Designing a minibinder against a DnaB-like N-terminal domain protein

The target was a DNA helicase DnaB-like N-terminal domain-containing protein from Erwiniaceae, and the sequence used may be one domain of it.

Target sequence: MKKIIVPVSTDAMSRLDLERTIEGDLIEAILDSESFDEMCHRGIFERLNGALDINIDDYEDERITEAANLRVAREIISLEAEGLGEDNNIVQLLTMVDKAIEYDTGVFFFF

The starting design was a 67-residue minibinder that met the target with two helices.

Starting sequence: SVRRLRAEIAKLERFLARKYAKLARYERELAENGSERDAIRVRRVRRKIAEVETKLAEVQAELRRAQ

The two are predicted to dock like this:
């Protein structure tokens, strides 16, 4: 099961790192195989990886933290989201990045 | 198709090789430092390895049925 996760506070993020999260700590999006494959084919993860020097990939755990990195991610994702409907996973990812910026936390990829 | 299944097996084997290399490194760091974060990293990598091994076995079984 592939998940994208945003902790709602810095305390929630610390608990996520220690596998001690409590109810309400996390905003979660679950990706099925088809959705994951579609996102890969559009190249969104490849672009994020190049810009941030990270490795969002199948069977990898990765994160985007720090406000500057989140803003770079937001810029990349917002360009890819142009013209897509609100049900598209890339638009959902953009919303999650905005939440991470708001909470001063991060976006976590458990793939 | 047989070609698709063989390509997927090769991909999973590459992921698994990377995971075992990471596990060896994390186990060494756990032995050296003993921190809770080191222990969690080892557990996470072990869970991911089991996930990849399960998927690999499924695809290998599918390939056997297709041949």
């Amino acid at each position: 099961m592939k998940k994208i996760i945003v902790p709602v506070s810095t305390d929630a993020m610390s608990r996520l790192d220690l596998e001690r999260t409590i109810e309400g700590d996390l905003i979660e999006a679950i990706l099925d195989s088809e959705s994951f494959d579609e996102m890969c084919h559009r190249g969104i993860f490849e672009r994020l990886n190049g810009a941030l020097d990270i490795n969002i990939d199948d069977y990898e755990d990765e994160r985007i933290t720090e406000a500057a990195n989140l803003r770079v991610a937001r810029e990349i994702i917002s360009l890819e989201a142009e013209g897509l409907g609100e049900d598209n996973n890339i638009v959902q990812l953009l919303t999650m990045v905005d939440k991470a910026i708001e909470y001063d936390t991060g976006v976590f990829f458990f793939f | 198709s047989v070609r698709r299944l063989r390509a997927e097996i090769a991909k999973l084997e590459r992921f698994l090789a990377r995971k075992y290399a990471k596990l060896a490194r994390y186990e060494r760091e756990l032995a050296e430092n003993g921190s809770e974060r080191d222990a969690i990293r080892v557990r996470r990598v072990r869970r991911k390895i089991a996930e990849v091994e399960t998927k690999l076995a499924e695809v290998q079984a599918e390939l056997r049925r297709a041949q």

The site on the target was largely acidic. It took in Asp17 and Leu18 in a helix, the adjoining loop residues Glu19 and Arg20, a loop carrying Asn55, Asp57, Asp58, Tyr59 and Glu60, strand residues Asp61 and Phe110, and the terminal Phe111. Every structure and binding effect described here was computed, not measured. Each variant was made from the running best and compared with it, and all mutations refer to the binder.

The first variant, E36M, replaced a helix 2 glutamate that lay against target Leu18 and formed a salt bridge with Arg20. Checked in silico, it looked like a wash. Methionine only grazed those residues, which suggested that the salt bridge contributed little. The starting design remained the running best.

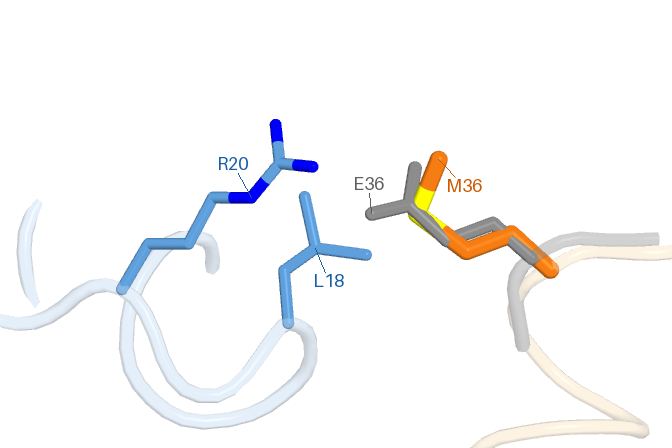
E36M beside target Leu18 and Arg20, with the old side chain gray, the new one orange and target residues blue. These views use one predicted model apiece and draw its polar contacts as dashes; the text follows the consensus of the predictions, so the two can differ.

V52I changed a helix 2 valine that rested on target Tyr59. Under this mutation, predicted affinity went up. Isoleucine kept the same partner, and its extra carbon probably covered the aromatic ring more fully. This variant became the running best.

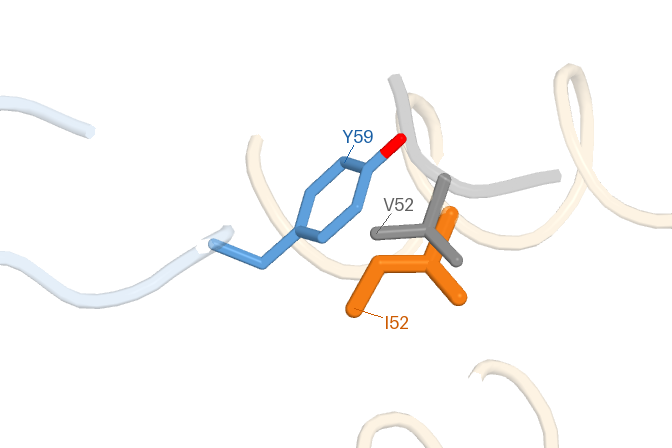
V52I with target Tyr59.

F15H+E51L altered a helix 1 phenylalanine lying against target Asp58 and Tyr59, and a helix 2 glutamate that just brushed Tyr59. Its computed affinity seemed about the same as that of the running best. Histidine preserved the ring's contacts, while leucine found no lasting partner. The pair was not kept.

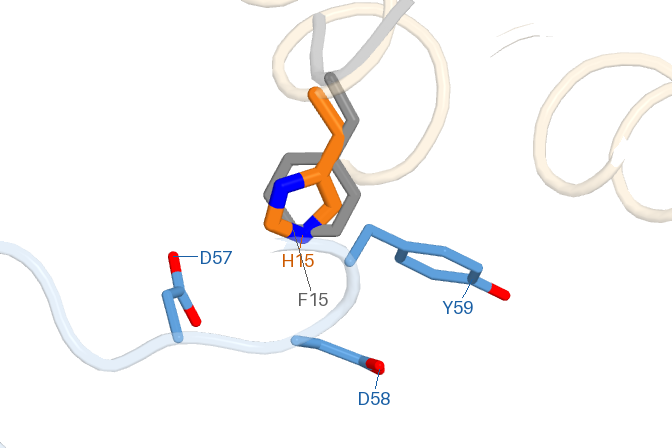
F15H with target Asp57, Asp58 and Tyr59.

R47E+E51D+I52L changed three helix 2 residues: Arg47, salt-bridged to target Glu19, Glu51 at the edge of target Tyr59, and Ile52 on that tyrosine. In silico, it looked like an upgrade. Glu47 had no stable contact, but Asp51 and Leu52 both lay against Tyr59, and binder Arg44 gained a salt bridge to target Asp61 and contact with Phe110. Binder Leu12, Phe15 and Arg37 lost touch with target Tyr59, Asp58 and Leu18, respectively. Arg44's new position may have outweighed these losses, though no single mutation could be credited. All three were carried forward.

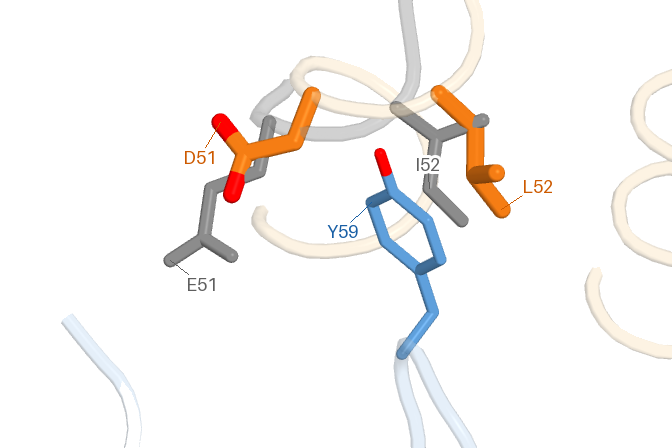
I52L and E51D with target Tyr59.

K48E+K55A removed two helix 2 lysines. Lys48 lay along target Tyr59, paired with Asp61 and hydrogen-bonded to the backbone of Phe111, whereas Lys55 only skimmed Tyr59. Under these mutations, modelled affinity fell sharply. Glu48 lost the lysine's interactions and put negative charge near target Asp61, while Ala55 stayed marginal and binder Phe15 regained target Asp58. The charge reversal was the likelier cause, although it was not tested alone.

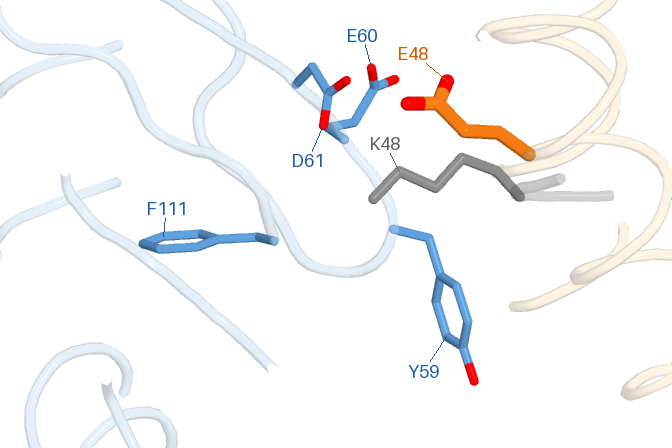
K48E with target Tyr59, Glu60, Asp61 and Phe111.

F15H+L52I changed a residue on each helix, both then resting on target Tyr59. Its predicted affinity was higher than that of the running best. His15 reached target Asp58 as well as Tyr59, Ile52 stayed on the tyrosine, and binder Leu12 returned to it. A closer fit around the ring seemed plausible. Histidine had brought no gain alongside E51L, so the benefit may have depended on its neighbors or come from isoleucine. This became the running best.

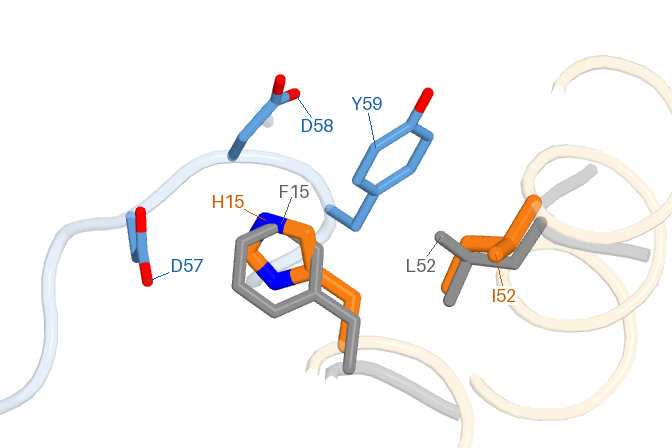
F15H and L52I with target Asp57, Asp58 and Tyr59.

K19P+I40A replaced binder Lys19 in helix 1, which hydrogen-bonded to the backbone of target Tyr59 and paired with Glu60, and Ile40 in helix 2, which covered target Leu18 and Glu19. The computed result was a major downgrade. Proline hardly reached the lysine's partners, and alanine retained only Leu18. Helix 1 made new contacts with target Asn55 and Asp58, but binder Arg18 and Arg44 lost their salt bridges to target Asp57 and Asp61. Lost charge, reduced packing and proline's tendency to distort helices could all have contributed.

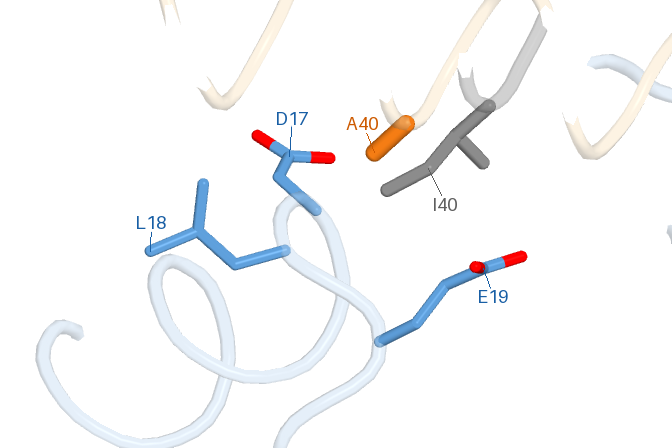
I40A with target Asp17, Leu18 and Glu19.

K19Y changed that lysine alone, the partner of target Glu60 and the Tyr59 backbone. Under K19Y, predicted affinity dropped steeply. The new tyrosine hydrogen-bonded to the backbone at target Tyr59 and Asp61 and lay against Tyr59 and Glu60, but it could not form a salt bridge. On this acidic loop, positive charge apparently mattered more than added contact.

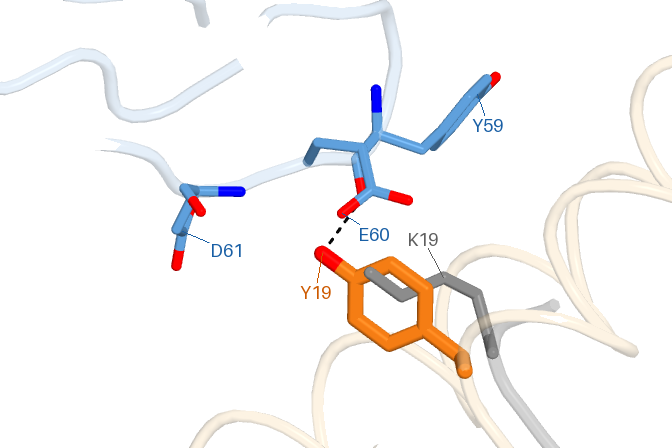
K19Y with target Tyr59, Glu60 and Asp61.

R43E reversed the charge of a helix 2 arginine paired with target Glu19. The variant's computed affinity was lower than that of the running best. Glu43 sat near Glu19, presumably turning attraction into repulsion, and binder Arg44 slipped off target Phe110. The same reversal at position 47 had been tolerated, but that glutamate had made no lasting contact with the target.

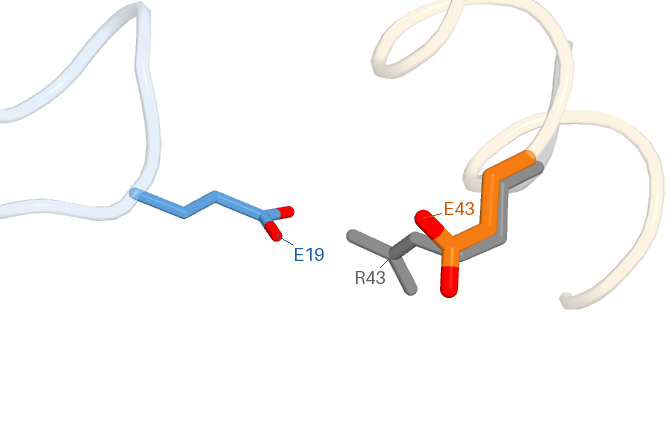
R43E with target Glu19.

L12G+H15Q+R43L replaced Leu12 in helix 1, which touched target Tyr59, His15, which touched Asp58 and Tyr59, and Arg43, the partner of target Glu19. In silico, it looked like a severe downgrade. Gly12 and Leu43 held no steady contacts, Gln15 traded its packing for a hydrogen bond to the target's Asp58 backbone, and binder Arg18 lost target Asp57. Uncovering Tyr59 while giving up salt bridges probably explained the loss, and glycine may also have loosened the helix.

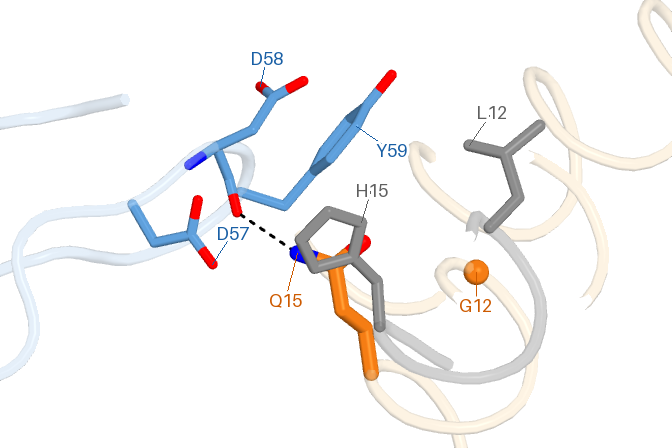
H15Q and L12G with target Asp57, Asp58 and Tyr59.

R18Y+E36T+R37Y changed binder Arg18 in helix 1, paired with target Asp57, and two helix 2 residues: Glu36, on target Leu18 and Arg20, and Arg37, paired with Asp17. Under these mutations, predicted affinity held about steady. Tyr18 hydrogen-bonded to target Asn55 and lay against it and Glu60. Thr36 kept target Leu18, and Tyr37 rested on Asp17 and hydrogen-bonded to Arg63. Binder Lys19 packed against target Glu60, while Lys48 lost its salt bridge to Asp61. The new contacts may have offset the lost charge pairs. The running best was unchanged.

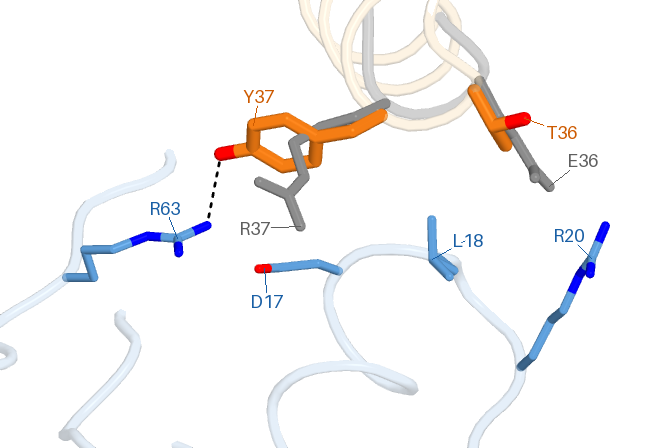
R37Y and E36T with target Asp17, Leu18, Arg20 and Arg63.

R37K+R44Y replaced two helix 2 arginines, the first paired with target Asp17 and the second paired with Asp61 and lying on Phe110. Modelled affinity was far lower than that of the running best. Lys37 preserved the Asp17 salt bridge, but Tyr44 left both former partners to pack against and hydrogen-bond with target Glu19. Binder Arg18 also lost target Asp57. Because the change at 37 was conservative, position 44 was the stronger suspect.

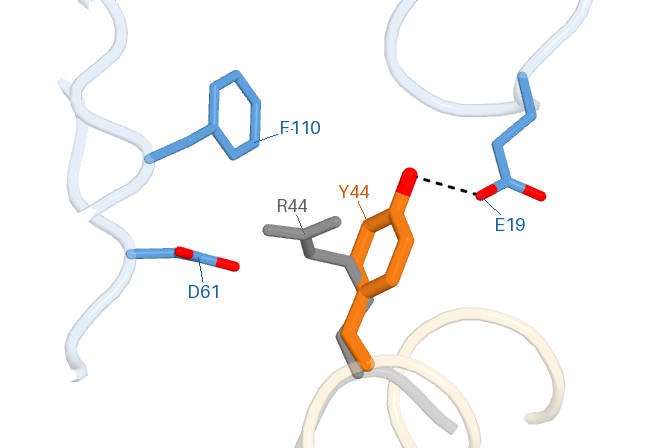
R44Y with target Glu19, Asp61 and Phe110.

E36K+K48M altered Glu36, beside target Leu18 and Arg20, and Lys48, which engaged target Tyr59, Asp61 and the Phe111 backbone. Checked in silico, it looked like a downgrade. Lys36 kept Leu18 but brought like charge near Arg20. Met48 lay against target Tyr59, Glu60 and Asp61 without the lysine's polar bonds. Binder Lys19 gained packing on target Tyr59, while Arg44 left Phe110. Methionine seemed to replace the lysine's bulk but not its charged tip, though repulsion at 36 may have added to the cost.

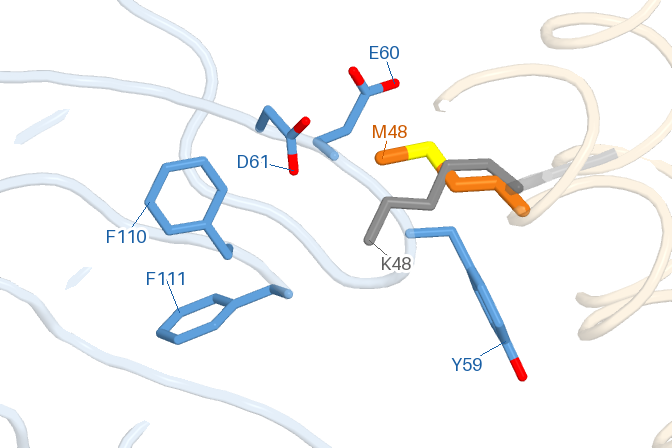
K48M with target Tyr59, Glu60, Asp61, Phe110 and Phe111.

E36L+K48N revisited the same glutamate, on target Leu18 and Arg20, and the same lysine, spanning Tyr59, Asp61 and Phe111. Under this pair, computed affinity went down. Leu36 held on to Leu18, but Asn48 scarcely reached the target, and binder Arg44 again lost target Phe110. Since a hydrophobic residue at 36 had been neutral on its own, the short, uncharged asparagine was the likelier problem.

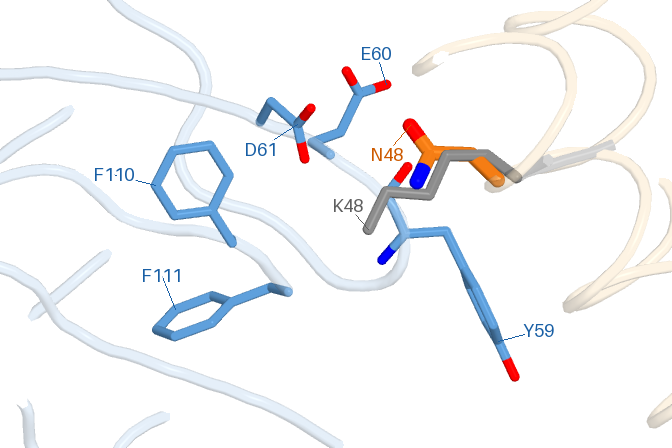
K48N with target Tyr59, Glu60, Asp61, Phe110 and Phe111.

K19Y+I40L+R43M replaced binder Lys19, bound to target Tyr59 and Glu60, Ile40, on target Leu18 and Glu19, and Arg43, paired with Glu19. Its predicted affinity was much lower than that of the running best. Tyr19 again made backbone hydrogen bonds without a salt bridge, Leu40 touched only Leu18, and Met43 barely met Glu19. Binder His15 added contacts with target Asp57 and the Asp58 backbone, while Arg44 abandoned target Asp61 and Phe110 for the Asp17 backbone. K19Y alone had been very costly, so little could be inferred about the other two mutations.

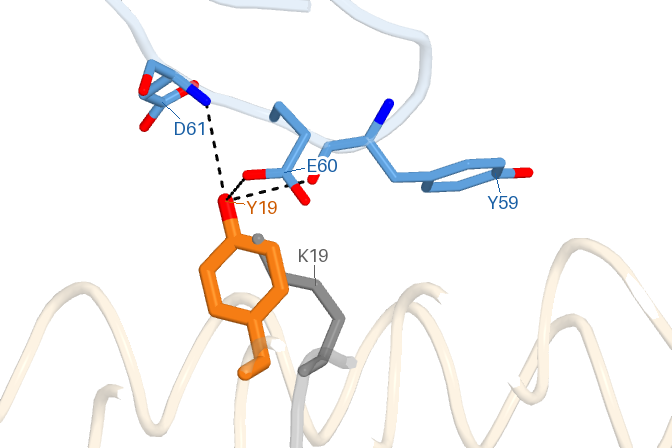
K19Y with target Tyr59, Glu60 and Asp61.

K22G+I40L+K48G changed Lys22 in helix 1, paired with target Glu60, Ile40, on target Leu18 and Glu19, and Lys48, engaged with target Tyr59, Asp61 and Phe111. In silico, it looked like a drastic downgrade. The complex could not be modelled with confidence, so there were no new contacts to interpret. Removing the lysines and placing a glycine in each helix may have undermined both charge pairing and the fold.

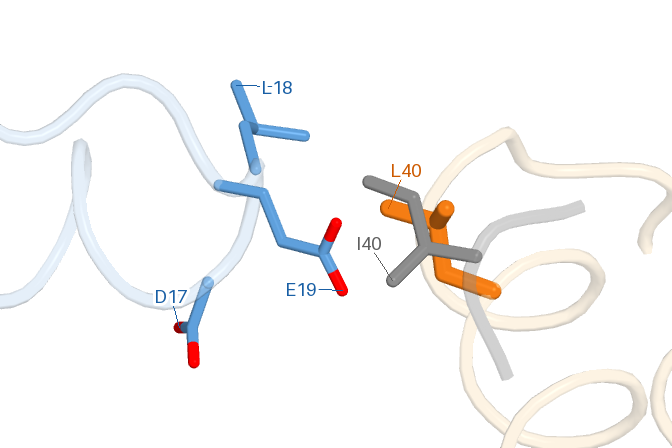
I40L with target Asp17, Leu18 and Glu19.

H15S+R43H replaced the histidine on target Asp58 and Tyr59 and the arginine paired with target Glu19. Under these mutations, predicted affinity fell a long way. Ser15 only skirted the target loop and His43 made no stable contact, although binder Arg44 now lay against target Glu19. Serine was probably too small to cover the loop, and histidine too short and too weakly charged to stand in for arginine.

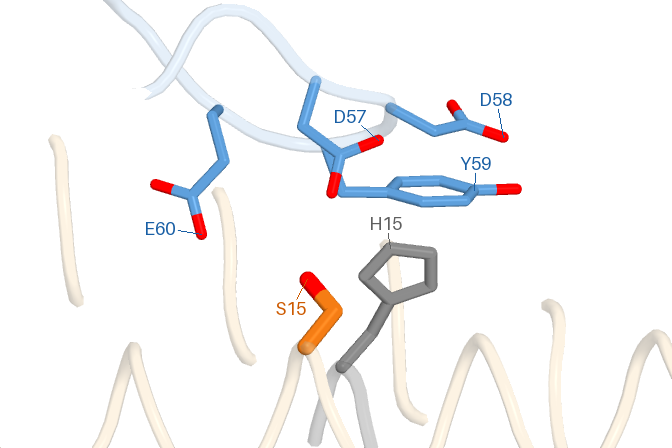
H15S with target Asp57, Asp58, Tyr59 and Glu60.

L12V+E36F+R37S changed Leu12, on target Tyr59, Glu36, on target Leu18 and Arg20, and Arg37, paired with target Asp17. Its computed affinity was lower than that of the running best. Val12 no longer held Tyr59, Phe36 lay against Leu18 and Arg20, and Ser37 lost Asp17 and only brushed Leu18. The shortened side chains at 12 and 37 were the likelier causes, but their effects could not be separated.

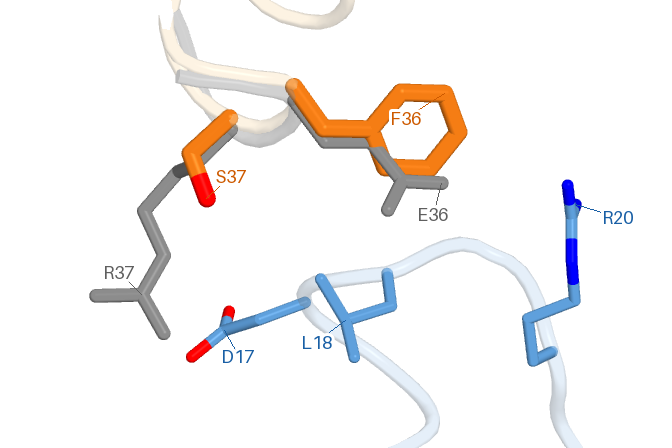
E36F and R37S with target Asp17, Leu18 and Arg20.

The best design overall was the one reached with F15H+L52I. It differed from the start by F15H+R47E+E51D+V52I, was predicted to bind far better, and had a confidently modelled interface.

Final sequence: SVRRLRAEIAKLERHLARKYAKLARYERELAENGSERDAIRVRRVREKIADIETKLAEVQAELRRAQ

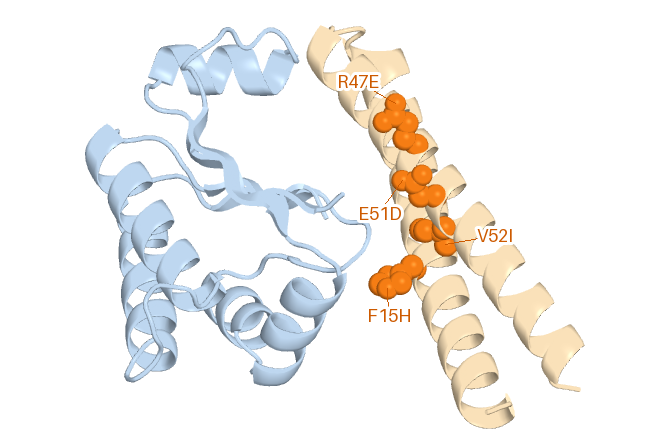
The final complex, with the target pale blue, the binder pale orange and side chains that differ from the start as orange spheres.

The predictions favored a binder that surrounded target Tyr59 with well-fitted side chains and met the nearby acids with long, positive ones. Around the tyrosine, that meant leucine at binder position 12, a ring such as histidine at 15, and isoleucine in preference to valine at 52. The clearest charge preferences were Lys19 facing target Glu60 and Arg43 facing target Glu19, each supported by a single mutation. Combined mutations also pointed to Lys48, reaching target Asp61 and the Phe111 backbone, and Arg44, reaching Asp61 and Phe110. Binder Ile40 on target Leu18 and Glu19, and Lys22 on target Glu60, stayed in place, but their individual worth was unresolved.

Position 36 appeared permissive, the arginine at 47 was dispensable, and tyrosines at 18 and 37 were tolerated together with Thr36. The predictions disfavored acidic residues close to target Glu19 or Asp61, neutral replacements for the central lysines and arginines even when they made new contacts, and smaller side chains around target Tyr59. Every variant that put glycine or proline into a binder helix also fared much worse in the models, though always in company with other mutations.